The target is a glutaredoxin domain-containing protein from Mucoromycota.

Target sequence: MAAKIESEVQALIADNGIVVFSKTYCPYCTQAKKYLKELGVWDKVVVVELDERDDGSQVQNYLLQFTKQRTVPNIFIAQKHIGGCSDLLGLDKKELSDLLAKL

Starting minibinder sequence: QSIFEKLVNLIEQESPEAFKKAFELLLEEYKKDPKVFDILPELADAFEKLIKEKGSKMVKKMAMAIDILESAKENGEVNVEQAKGQFEEILNQ

Every structure and binding effect described here is a computational prediction, not a measurement.

## Step 1: I68W

The model predicts essentially unaltered binding for I68W. On binder helix 4, isoleucine rests against target Y25 and P27, whereas tryptophan contacts and hydrogen-bonds to target Y28. The binder shifts: its E48 gains bonds to target K23 and Y25, while its S71 loses a hydrogen bond to the target V72 backbone. Gains and losses may cancel, and the start remains the running best.

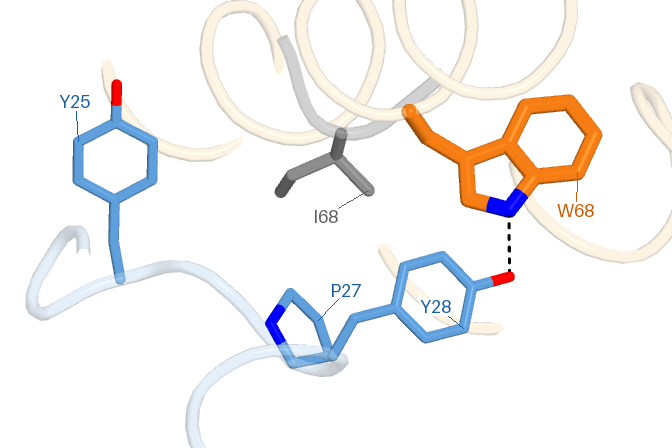
I68W beside target Y25, P27 and Y28, with the old side chain gray, the new one orange and target residues blue. Each close-up shows one of several predicted models, with close polar atoms joined by dashes; the description keeps to bonds found in a majority of the models.

## Step 2: N75V

Here N75V keeps predicted binding steady. Asparagine on helix 4 touches target Y28 and hydrogen-bonds to the backbone and side chain of target S86. Valine retains only the Y28 contact, suggesting that asparagine's bonds bring little net benefit. N75 stays.

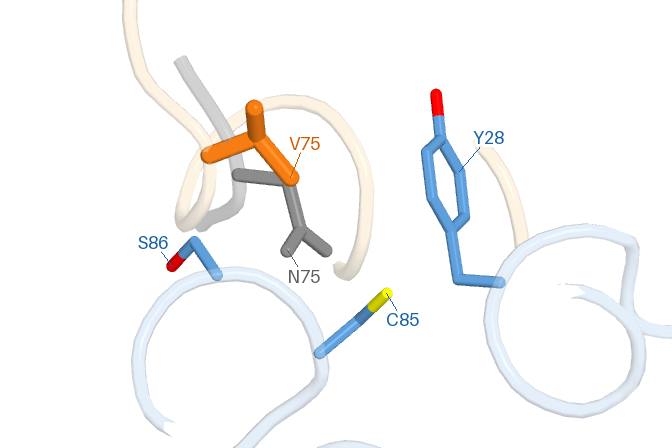
N75V with target Y28, C85 and S86.

## Step 3: N75H

The computed effect of N75H on binding is neutral. Histidine lies against target Y28, C85 and S86 without asparagine's hydrogen bonds. Touching more of this patch appears insufficient, and the change is set aside.

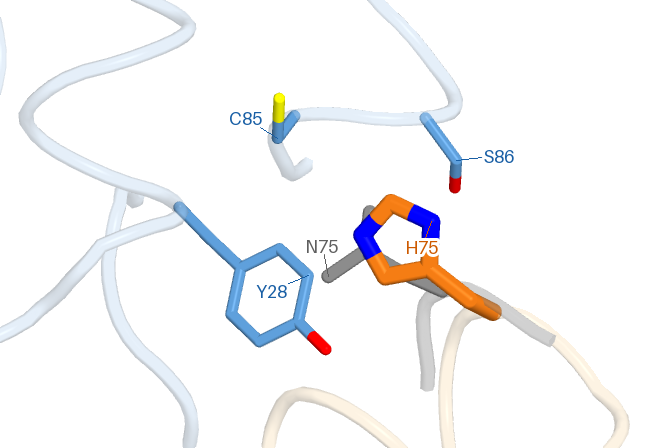
N75H beside target Y28, C85 and S86.

## Step 4: S71V/E74D

The modelled interaction of the S71V/E74D variant keeps the strength of the running best. Valine gives up serine's hydrogen bond to the target V72 backbone but nestles among target C26, Y28, T71 and V72. Aspartate, a turn along helix 4, keeps glutamate's contact with target T71 and adds a hydrogen bond. Either gain might offset the lost bond. Neither change is retained.

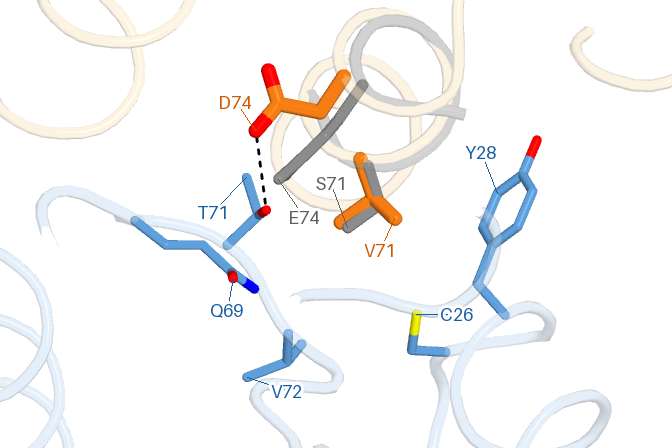
S71V/E74D with target C26, Y28, Q69, T71 and V72.

## Step 5: E48S/D67P

The model predicts severely impaired binding for E48S/D67P. Binder E48, on helix 3, only grazes target S57, but D67 forms a salt bridge with target K23 and a hydrogen bond with target Y25. The variant cannot be placed reliably. Proline removes the carboxylate and may distort helix 4, making it the likelier cause, though the changes are not tested separately. Both are dropped.

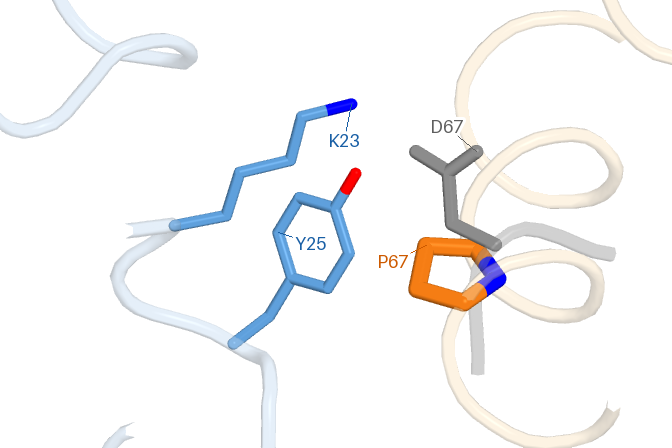
D67P laid onto the earlier design's pose, beside target K23 and Y25.

## Step 6: D45K/I68M

Here D45K/I68M lowers predicted binding. In the running best, D45 on helix 3 pairs with target R70, and I68 meets target Y25 and P27. The variant's pose is uncertain. Lysine could repel the arginine, or methionine could fit the rings less well, and neither is kept.

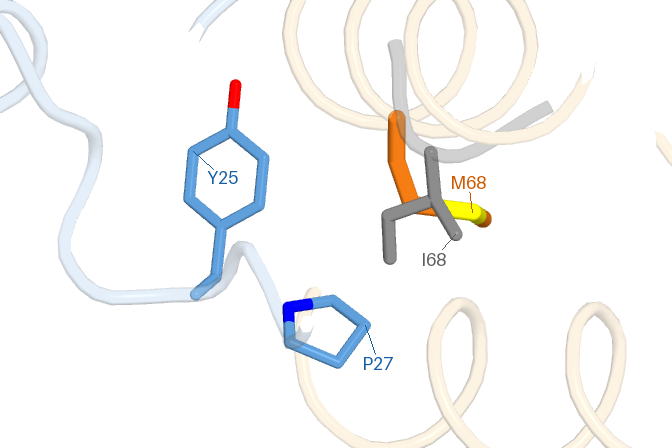
I68M with target Y25 and P27.

## Step 7: A72Q

The predicted effect of A72Q on binding is unfavorable. Alanine on helix 4 sits against target Y28, and no dependable pose emerges with glutamine. A polar amide may be costly to bury beside that ring. The running best is unchanged.

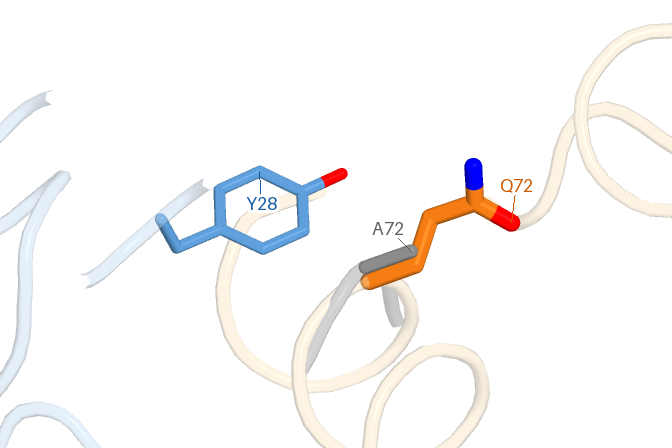
A72Q beside target Y28.

## Step 8: N75E

The modelled interaction of the N75E variant gains strength over the running best. Glutamate preserves asparagine's contacts with target Y28 and S86, including the hydrogen bonds, and also bonds to the backbone of target C85. C85 and S86 begin a target helix, where exposed backbone NH groups typically welcome a negative charge. This could explain why glutamate helps where valine and histidine do not. N75E is carried forward.

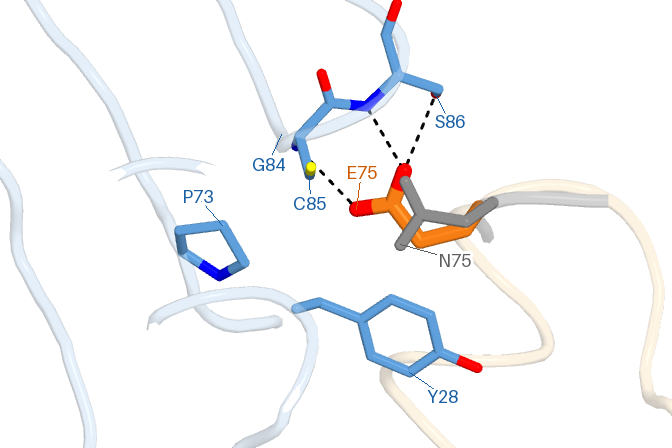
N75E with target Y28, P73, G84, C85 and S86.

## Step 9: Q82K

For Q82K, the model returns about the same binding. Glutamine on binder helix 5 has no lasting target contact, and lysine merely brushes target Y28. The position seems peripheral, and Q82 stays.

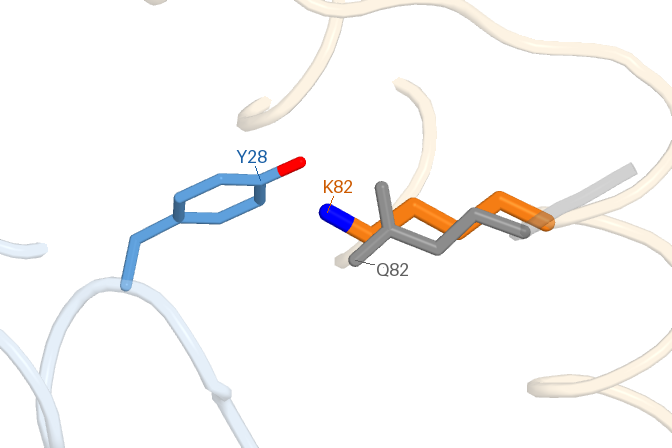
Q82K near target Y28.

## Step 10: S71N

Here S71N reduces computed binding. Asparagine touches target Y28, T71 and V72 but lacks serine's bond to the V72 backbone. The earlier valine variant also lacks it, so the difficulty may lie in burying a larger polar group without a compensating bond. Serine is retained.

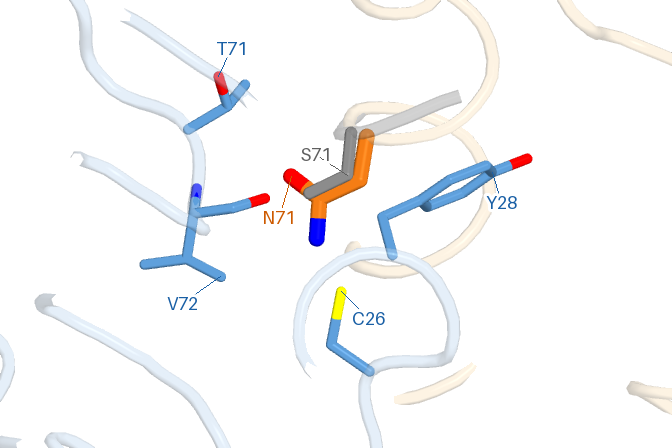
S71N among target C26, Y28, T71 and V72.

## Step 11: A72M/Q86Y

The predicted effect of A72M/Q86Y on binding is favorable. Methionine maintains alanine's contact with target Y28 using a longer nonpolar side chain. On helix 5, tyrosine settles against target P27, which glutamine scarcely reaches. Both may bury more hydrophobic surface, and their contributions cannot be separated. The pair joins N75E in the running best.

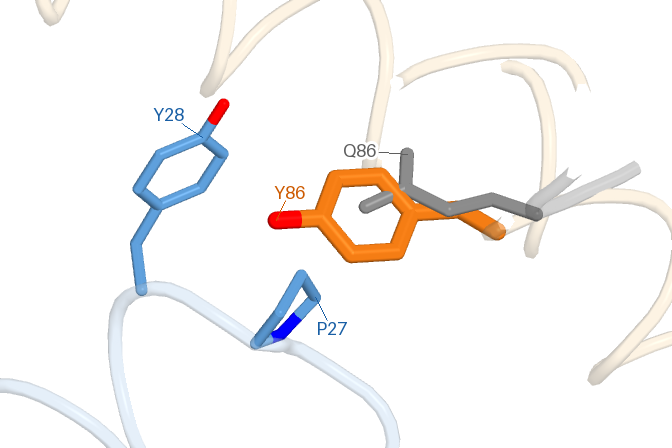
Q86Y with target P27 and Y28.

## Step 12: E70S/E74L

The modelled interaction of the E70S/E74L variant loses much strength against the running best. Binder E70, on helix 4, lies along target R70 and T71 and forms a salt bridge with the arginine; serine only skims T71. Leucine keeps the contact of binder E74 with target T71 and adds target Q69. Binder D45 also loses its bridge to R70. Leaving that arginine without either acidic partner plausibly explains the drop, though leucine may contribute. Both changes are discarded.

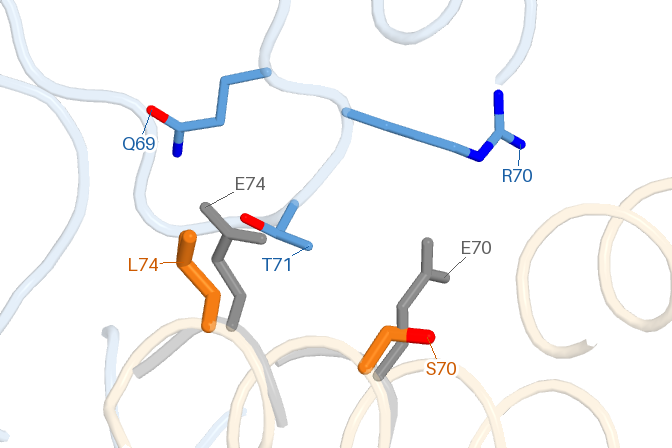
E70S/E74L with target Q69, R70 and T71.

## Step 13: S71N

The model predicts impaired binding for S71N, now made alongside M72 and Y86. Asparagine contacts target Y28 and T71, but the hydrogen bond to target V72 disappears, as does the bridge from binder D45 to target R70. The repeated result suggests that the amide suits this site poorly. S71 stays.

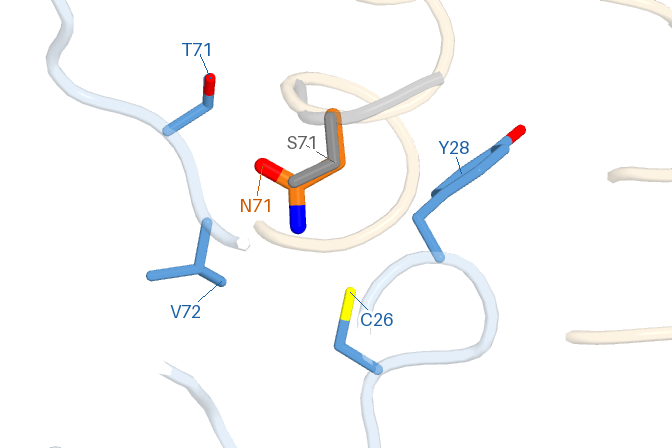
S71N beside target C26, Y28, T71 and V72.

## Step 14: A63K

Here A63K raises predicted binding. Alanine on helix 4 makes no consistent target contact, and lysine comes close to target K23, a pairing that would ordinarily repel. Elsewhere, binder P41 gains contact and a backbone hydrogen bond with target R70. The benefit may be indirect, since the lysine's own contacts do not explain it. A63K is carried forward.

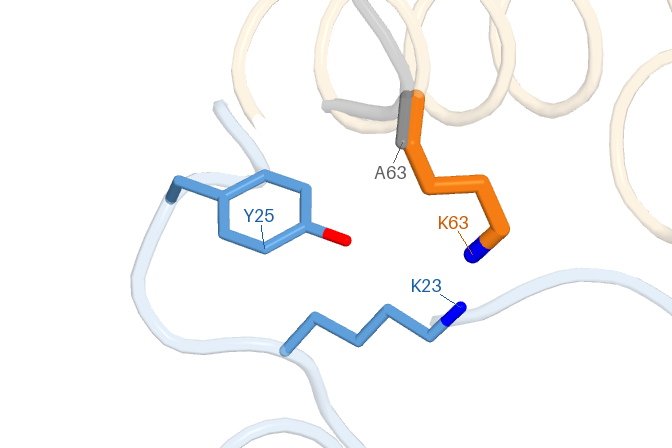
A63K near target K23 and Y25.

## Step 15: M72L

The computed effect of M72L on binding is strongly unfavorable. Both side chains touch target Y28, but with leucine the neighboring binder S71 loses contact with that ring. Branched leucine may disturb a fit that small alanine and flexible methionine both allow. M72 is retained.

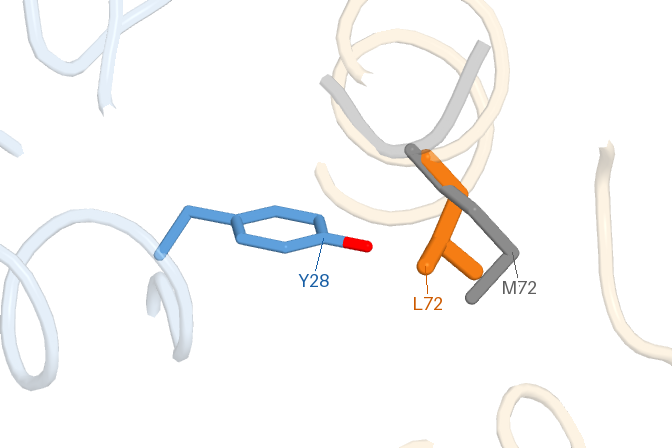
M72L beside target Y28.

## Step 16: Q82R

The modelled interaction of the Q82R variant roughly matches the running best in strength. Glutamine and arginine each only graze target Y28. As with lysine, a positive charge here seems to offer little, and the change is not kept.

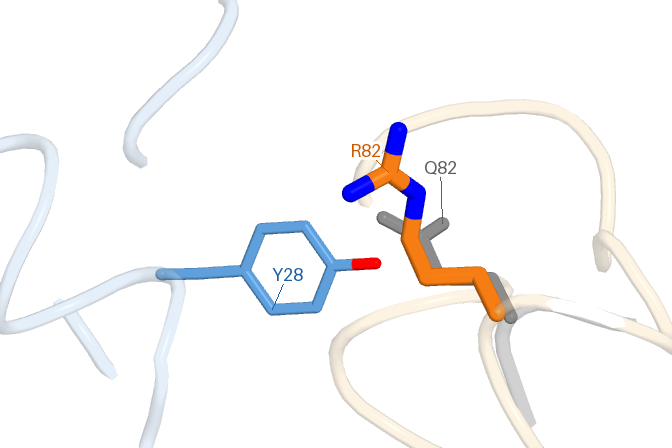
Q82R near target Y28.

## What the target favors

The best design overall carries A63K/A72M/N75E/Q86Y. It is predicted to bind far better than the start, with a confidently modelled interface.

Final sequence: QSIFEKLVNLIEQESPEAFKKAFELLLEEYKKDPKVFDILPELADAFEKLIKEKGSKMVKKMKMAIDILESMKEEGEVNVEQAKGYFEEILNQ

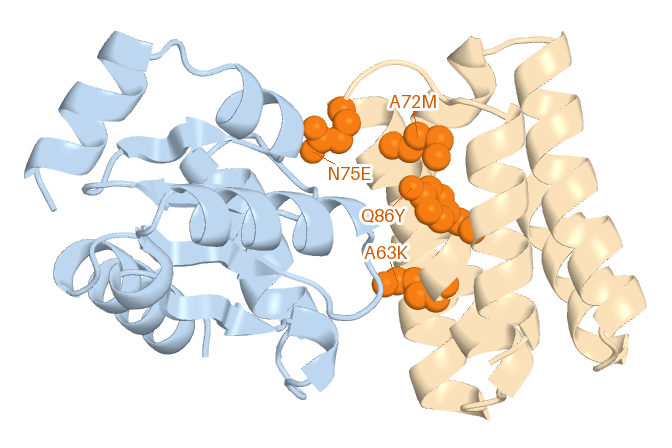
The final complex, with the target pale blue, the binder pale orange and side chains that differ from the start shown as orange spheres.

The predictions favor an interface carried by binder helix 4, supported by helices 3 and 5. Acidic side chains serve three sites: D67 at target K23 and Y25, D45 and E70 at target R70, and E75 at the backbone of target C85 and S86. Nonpolar surfaces cover the target's rings, with binder M64 and I68 on Y25, I68 and Y86 on P27, and flexible M72 on Y28. Small binder S71 bonds to the target V72 backbone. Lysine is preferred to alanine at binder position 63, for unclear reasons, while position 82 appears indifferent to added positive charge.

The predictions disfavor asparagine at binder position 71 and glutamine or leucine at 72. They also argue against removing the acidic partners of target K23 and R70 or placing proline within helix 4, although that evidence comes from paired changes.